The target, a DUF3024 domain-containing protein from Vibrio: MGLVSLLQRQVESRAQLICKQRNQSTPAELGKASYETMSNGVIFIKQHFLLDSTHCDYMNPVAKVSWNGKLNQWQLFLPHHSEIDRWLPYPFLAQSSDLTAIMREIDKDPKSMFWLD

The starting design, a 65-residue minibinder: SEEERALEEKERIVKRIRKEYPGDLKAAIKATIKAFREKMKAAKSSKMRQEYWRLAAGFIYELNQ

Predicted structure:
């Protein structure tokens, strides 16, 4: 298993745990946490369901975590407010070699910038 | 379109709140965020909820720059 594959497994495992923890503690009316995989990271997503069904009504990306191999750093991004595939660096922890610090920031959301509960 | 409607609502809300908080930009931004979060909760269409979500996210980013 190469270094990139190990890093990808780690970030996916942490994303799964974050989403599980949030879904256990957050009312479903505020949406459900999920993630999508990408080649070098994950995108966290908030899914919103119709009141009368389990069908997903719409979803919003809330954070992107990607590995930058040139910097040997995880990078943390917020979605741009109007350009759908544009990402902005998270100003309070834009990058770190410590994936746990990145994931804690997303989970705790101390600046209320990711999940918008 | 709903996107144009959301933009028009944004302009009205921002103008109104700027008048309520003259000279206090952070307070105006905080009140604007609250207004868009309320609009999001009240919106009846998915597209309008997404547009208000994005607007709120943008002002939250600006507040924390």
């Amino acid at each position: 298993m190469g270094l990139v594959s190990l890093l990808q497994r780690q970030v996916e495992s942490r994303a799964q745990l974050i989403c599980k923890q949030r879904n256990q503690s957050t009312p479903a009316e505020l949406g459900k946490a999920s993630y999508e995989t990408m080649s070098n990271g994950v995108i966290f997503i908030k899914q919103h369901f119709l009141l009368d069904s389990t069908h997903c009504d719409y979803m919003n990306p809330v954070a992107k975590v990607s590995w930058n191999g040139k910097l040997n750093q995880w990078q943390l991004f917020l979605p741009h407010h109007s350009e759908i595939d544009r990402w902005l660096p998270y100003p309070f922890l834009a990058q770190s070699s410590d994936l746990t610090a990145i994931m804690r920031e997303i989970d705790k959301d101390p600046k209320s910038m990711f999940w918008l509960d | 379109s709903e996107e144009e409607r959301a933009l028009e609502e944004k302009e009205r809300i921002v103008k109104r709140i700027r008048k309520e908080y003259p000279g206090d930009l952070k307070a105006a931004i905080k009140a604007t965020i609250k207004a868009f979060r309320e609009k999001m909760k009240a919106a009846k269409s998915s597209k309008m909820r997404q547009e208000y979500w994005r607007l709120a996210a943008g002002f939250i980013y600006e507040l924390n720059q």

The site spanned strands and loops of the target, and the binder met it mainly with helix 3. At one end, binder S46, R49 and Q50 engaged the target strand from D57 to N60. In the middle, binder W53 lay against target N60, V62 and L116, and binder R54 against target H81. Farther along, binder I60, Y61 and N64 covered a hydrophobic patch including target L78, L88, F92 and M113. From helix 2, R37 hydrogen-bonded to the target backbone at L116 and D117.

Structures and binding changes alike were computed, not measured in the lab. Each round made one swap in the working design, the best binder so far.

## Round 1: W53->M

W53->M was judged likely to hurt binding relative to the starting design. The tryptophan had rested on target N60, V62 and L116, and with methionine the binder could not be placed reliably. A flexible chain probably could not replace the broad ring, and W53 stayed.

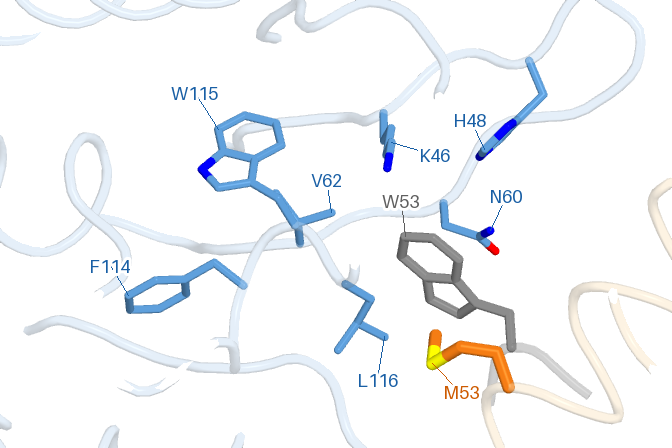
W53->M overlaid on the earlier pose, with the old side chain gray, the new one orange and target residues, including N60, V62 and L116, blue. Throughout, dashed lines are the polar contacts of just the one model drawn; the text counts only contacts that most of the models share.

## Round 2: M40->R

M40->R sent predicted affinity sharply up. The helix 2 methionine had made no steady target contact, and arginine only grazed target Y58. A long polar side chain may suit this edge of the site, though so light a contact hardly explains the size of the gain. R40 joined the working design.

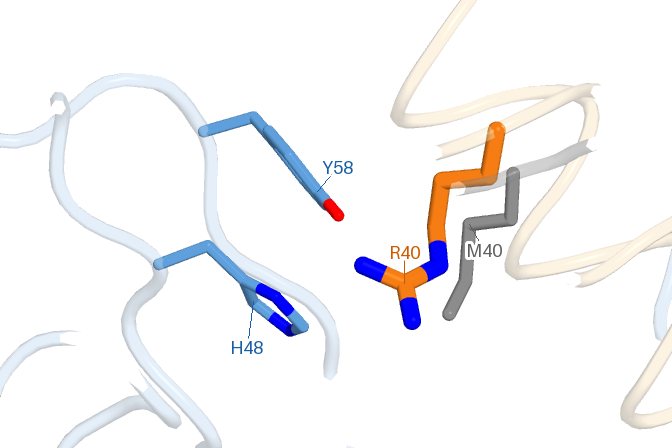
M40->R beside target H48 and Y58.

## Round 3: Q50->Y

Following Q50->Y, the target was predicted to be bound far more weakly than by the working design. Glutamine had leaned on target Y58 and hydrogen-bonded to the backbone of target M59. Tyrosine left no dependable pose, perhaps because its ring was too bulky so near the strand, and it was dropped.

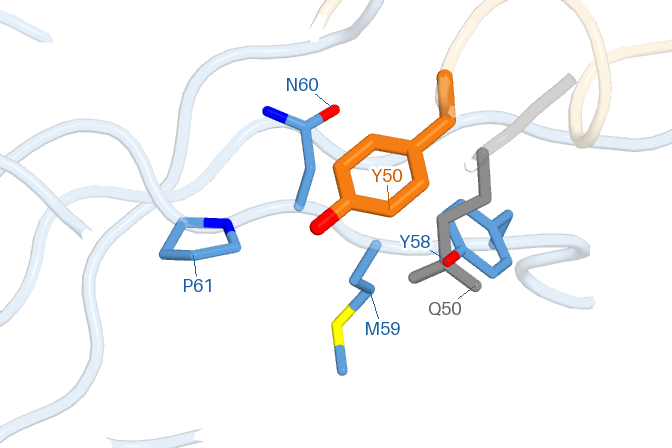
Q50->Y with target Y58, M59, N60 and P61.

## Round 4: Y61->L

Y61->L was expected to be very detrimental to binding. Tyrosine had touched target L78, L88 and M113 and hydrogen-bonded to the target backbone at P89. Leucine kept L78 and M113 and reached P91, but lost L88 and the bond, while binder W53 lost target H48. The patch seemed to need more than hydrophobicity alone, and Y61 remained.

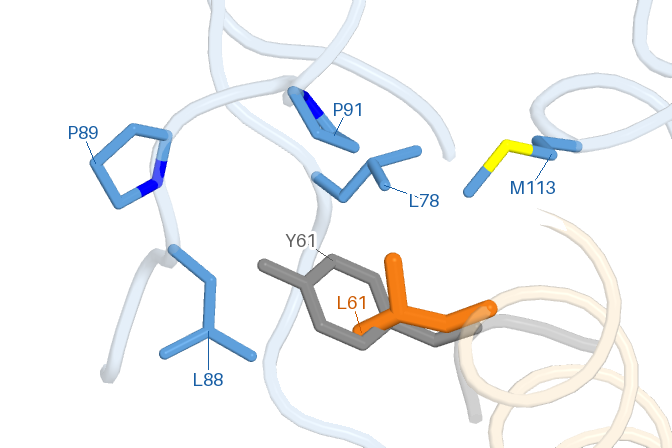
Y61->L among target L78, L88, P89, P91 and M113.

## Round 5: Q50->E

Computed affinity fell steeply with Q50->E. The contacts with target Y58 and M59 gave way to an uncertain pose. Glutamate has nearly the shape of glutamine, but it is negatively charged and cannot donate a hydrogen bond, either of which might have mattered. The swap was discarded.

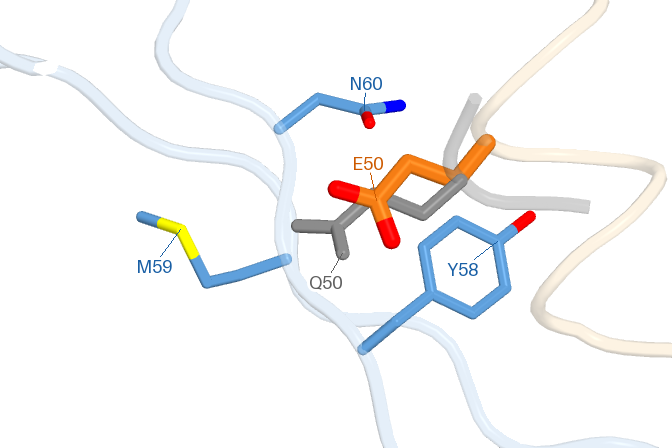
Q50->E next to target Y58, M59 and N60.

## Round 6: R5->E

After R5->E, the target was predicted to be held more tightly. Neither residue at this helix 1 position steadily touched the target, so contacts did not explain the gain. An effect on the binder's charge or helix stability was possible. E5 was carried forward alongside R40.

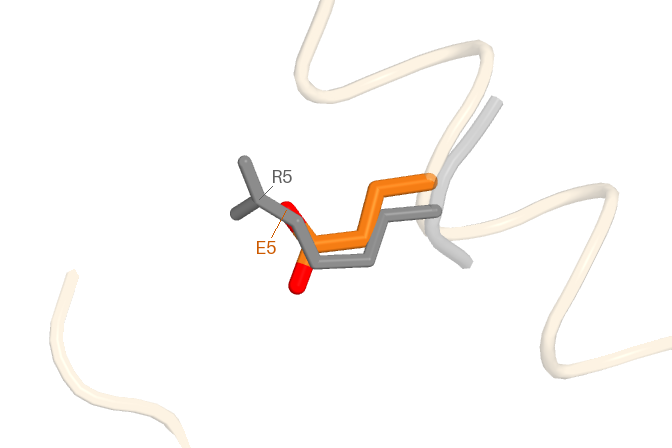
R5->E, with no target residue near enough to draw.

## Round 7: R49->K

R49->K was predicted to be neutral for binding. Lysine gave up arginine's salt bridge to target D57, kept target Y58 and added target L50. Binder S46 also traded a hydrogen bond to D57 for contact with Y58. The new packing may have offset the lost polar contacts, and R49 stayed.

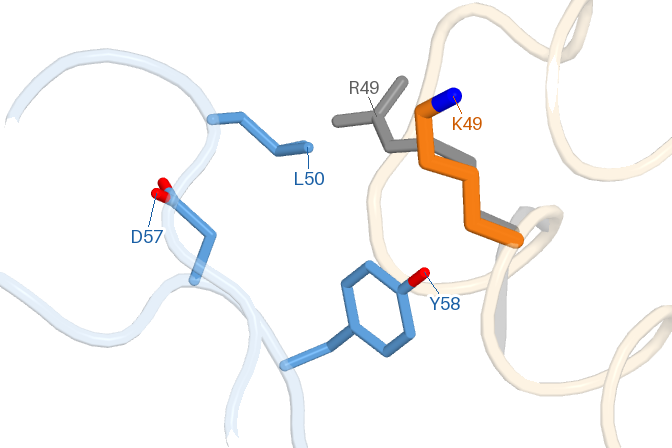
R49->K with target L50, D57 and Y58.

## Round 8: Q50->R

Q50->R pushed modelled affinity far down. Arginine still lay against target Y58 but lacked the bond to the target M59 backbone, and binder I60 lost target L116. The longer side chain may have shifted the helix, and it was not kept.

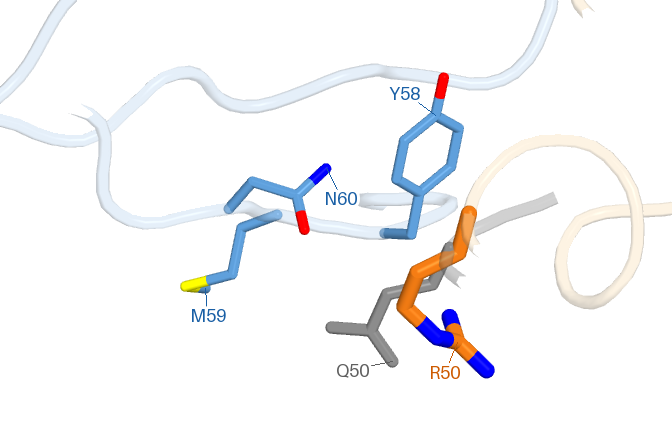
Q50->R alongside target Y58, M59 and N60.

## Round 9: S46->L

With S46->L, the target was expected to be bound much less well. Serine, near the start of helix 3, had hydrogen-bonded to both the backbone and the side chain of target D57. Leucine yielded no trustworthy pose, possibly because a purely nonpolar group suited that acidic neighbor poorly. S46 was retained.

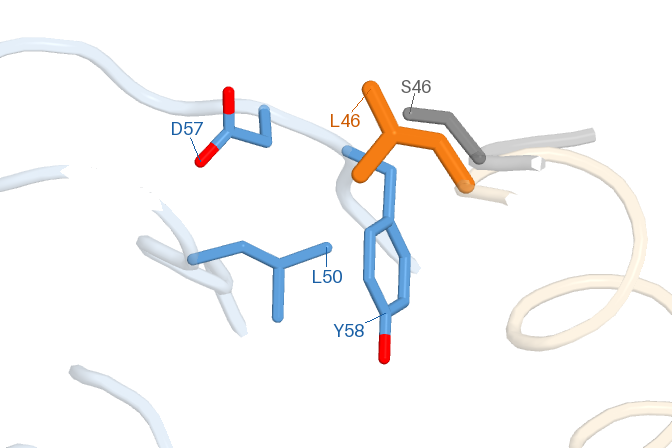
S46->L near target L50, D57 and Y58.

## Round 10: W53->T

W53->T was predicted to do serious harm to binding. Tryptophan had spanned target Y58, N60, V62 and L116, whereas the threonine variant found no clear placement. A short, branched side chain probably left that surface uncovered, and it is also less comfortable in a helix. The working design was unchanged.

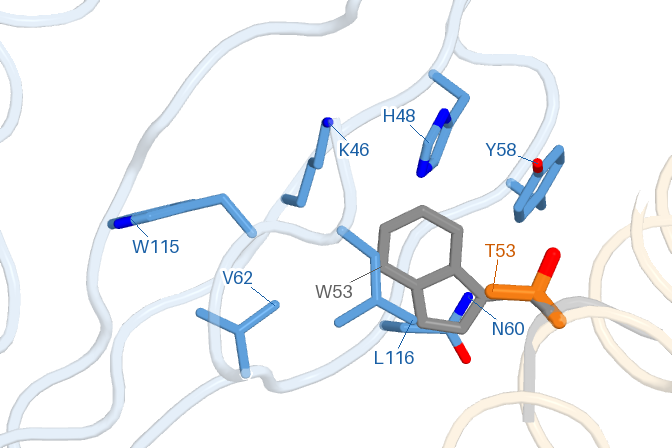
W53->T overlaid on the earlier pose, near target Y58, N60, V62 and L116.

## Round 11: Y61->W

Predicted affinity went down with Y61->W. Tryptophan kept target L78, L88 and M113 and added P91, but made no bond to the target P89 backbone. The larger ring may have fitted the patch awkwardly despite touching more of it, and tyrosine stayed.

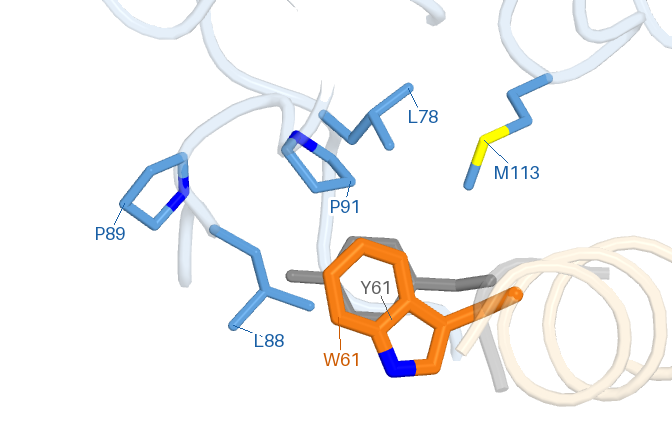
Y61->W against target L78, L88, P89, P91 and M113.

## Round 12: K39->A

Following K39->A, the target was predicted to be bound far better. Neither side chain at this helix 2 position made steady target contact, but the interface changed elsewhere. Binder I33 and A57 both reached target L116, and binder N64 hydrogen-bonded to the backbone of target K111, while binder Y61 lost its bond to target P89. Alanine favors helices and may have helped the bundle settle against the site. A39 joined E5 and R40.

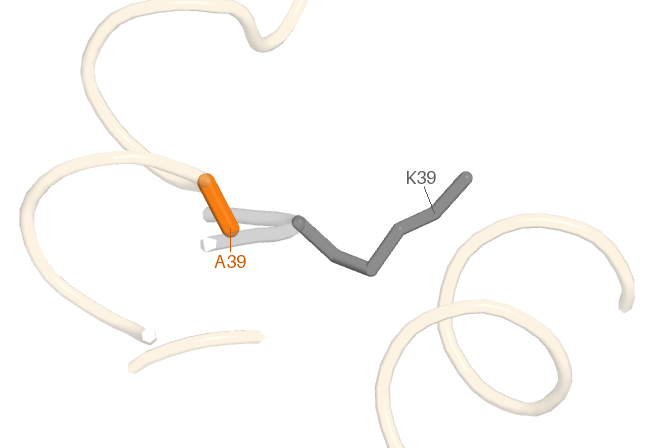
K39->A, with no target residue within drawing range.

## Round 13: W53->S

W53->S was expected to be severely detrimental to binding. In the updated working design, tryptophan touched target K46, H48, N60, W115 and L116. Serine, presumably much too small to bridge them, left the pose unresolved and was set aside.

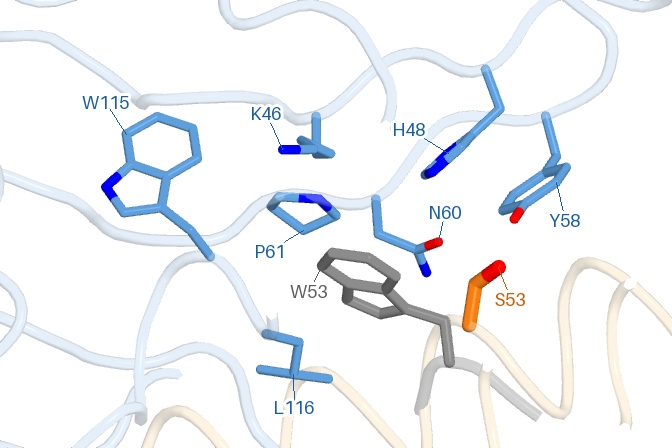
W53->S overlaid on the earlier pose, near target K46, H48, N60, W115 and L116.

## Round 14: S46->Y

Computed affinity stayed about flat with S46->Y. Tyrosine lost serine's hydrogen bonds to target D57 but rested against both D57 and target Y58. Its ring may have supplied compensating packing that leucine could not, although leucine was tried in an earlier design. Serine stayed.

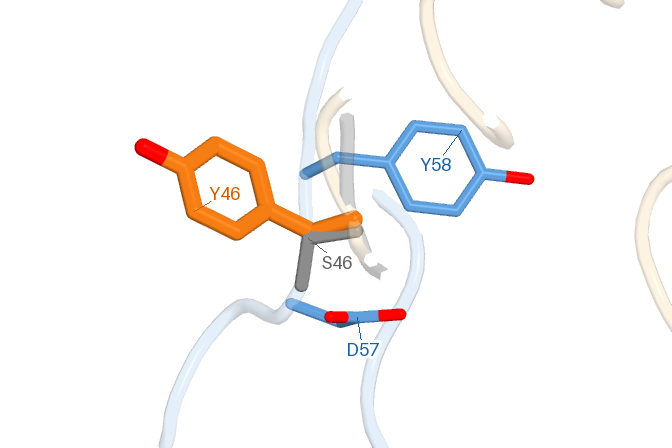
S46->Y beside target D57 and Y58.

## Round 15: Q50->S

After Q50->S, the target was predicted to be bound about as well as before. Serine kept target Y58 and hydrogen-bonded to target N60 in place of the M59 backbone, while binder S46 lost its bonds to target D57. A small, neutral, polar residue apparently sufficed, but with no clear gain Q50 remained.

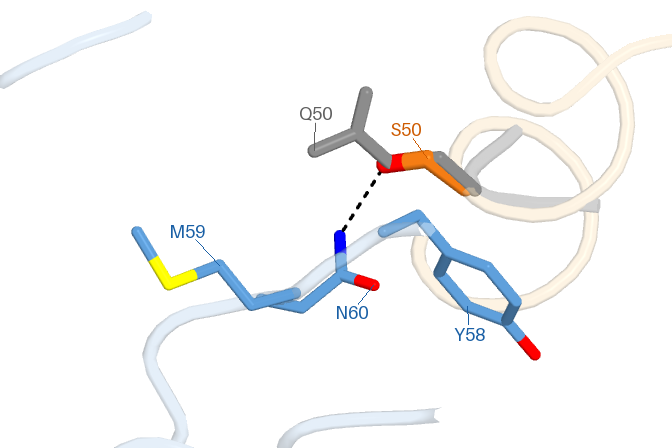
Q50->S facing target Y58, M59 and N60.

## Round 16: R16->E

R16->E was judged likely to leave predicted binding about the same. This helix 1 position had no steady target contact before or after. Binder R54 gained hydrogen bonds to the backbone of target H81 and S82, plus packing on S82, without evident benefit. The swap was not adopted.

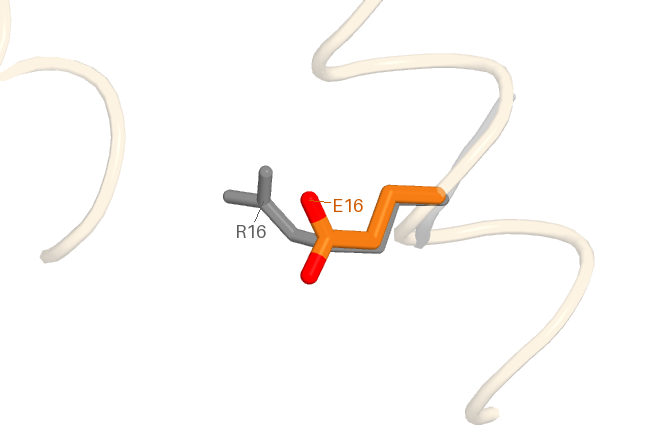
R16->E, with no target residue close enough to appear.

## Round 17: Q50->K

Modelled affinity dropped sharply with Q50->K. Lysine only brushed target Y58 and N60 and missed the M59 backbone, and binder S46 lost its bonds to target D57. Serine at position 50 had tolerated losing the same bonds, so lysine's length, charge or lack of a replacement bond was the likelier problem. Glutamine stayed.

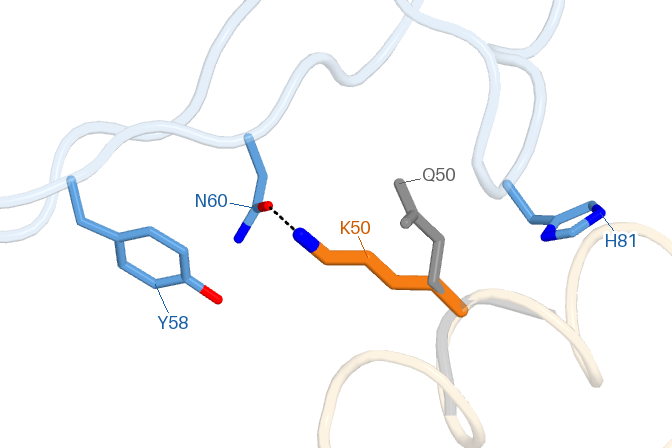
Q50->K, with the old binder overlaid on the new pose near target Y58, N60 and H81.

## Round 18: I60->S

Following I60->S, the target was expected to be held far more weakly. Isoleucine had nestled against target M113 and L116, and serine produced no convincing pose. A small polar group was probably a poor partner for those hydrophobic side chains, and I60 was kept.

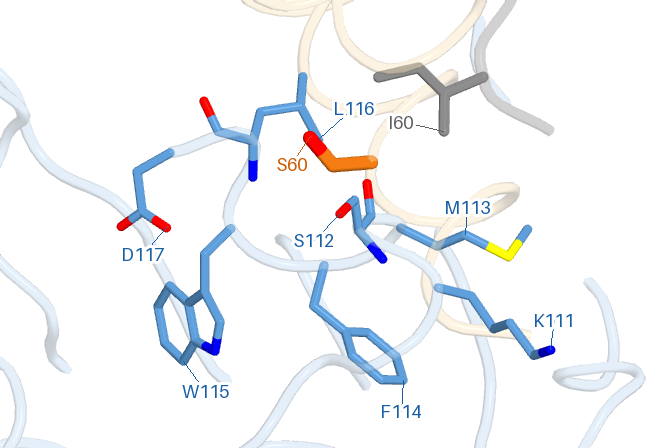
I60->S overlaid on the earlier pose, beside the target stretch from K111 to D117.

## Round 19: Y61->F

Y61->F was predicted to be roughly neutral for binding. Phenylalanine touched target L78, L88 and M113 just as tyrosine had. With the bond to target P89 already gone, the ring seemed to matter more than its hydroxyl. The working design kept Y61.

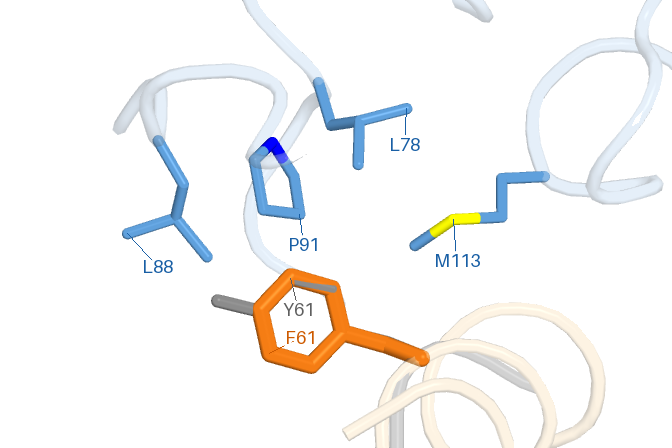
Y61->F amid target L78, L88, P91 and M113.

## The final design

The best design overall combined R5->E, K39->A and M40->R: SEEEEALEEKERIVKRIRKEYPGDLKAAIKATIKAFREARKAAKSSKMRQEYWRLAAGFIYELNQ

It was predicted to bind far better than the start, with a confidently modelled interface. In it, binder R40 hydrogen-bonded to target Y58, and binder R37 lay against target L30.

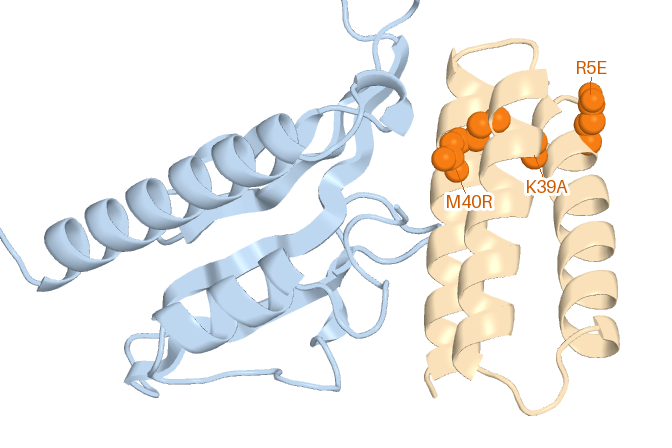
The final complex, with the target pale blue, the binder pale orange and the side chains that differ from the start as orange spheres.

## What this target wants

The predictions favored a hydrophobic face on binder helix 3: tryptophan at 53 reaching across target H48, N60 and L116, isoleucine at 60 against target M113 and L116, and tyrosine or phenylalanine at 61 over target L78, L88 and M113. They disfavored smaller residues at 53, serine at 60, and leucine or, less severely, tryptophan at 61.

Along the target's D57 to N60 strand, they favored neutral, polar glutamine or serine at binder position 50 and strongly penalized either charge or a bulky tyrosine. Binder position 46 accepted serine or tyrosine but not leucine, and 49 accepted arginine or lysine.

All the predicted gains came from outside helix 3: arginine at 40 beside target Y58, and alanine at 39 and glutamate at 5, both of which probably acted indirectly.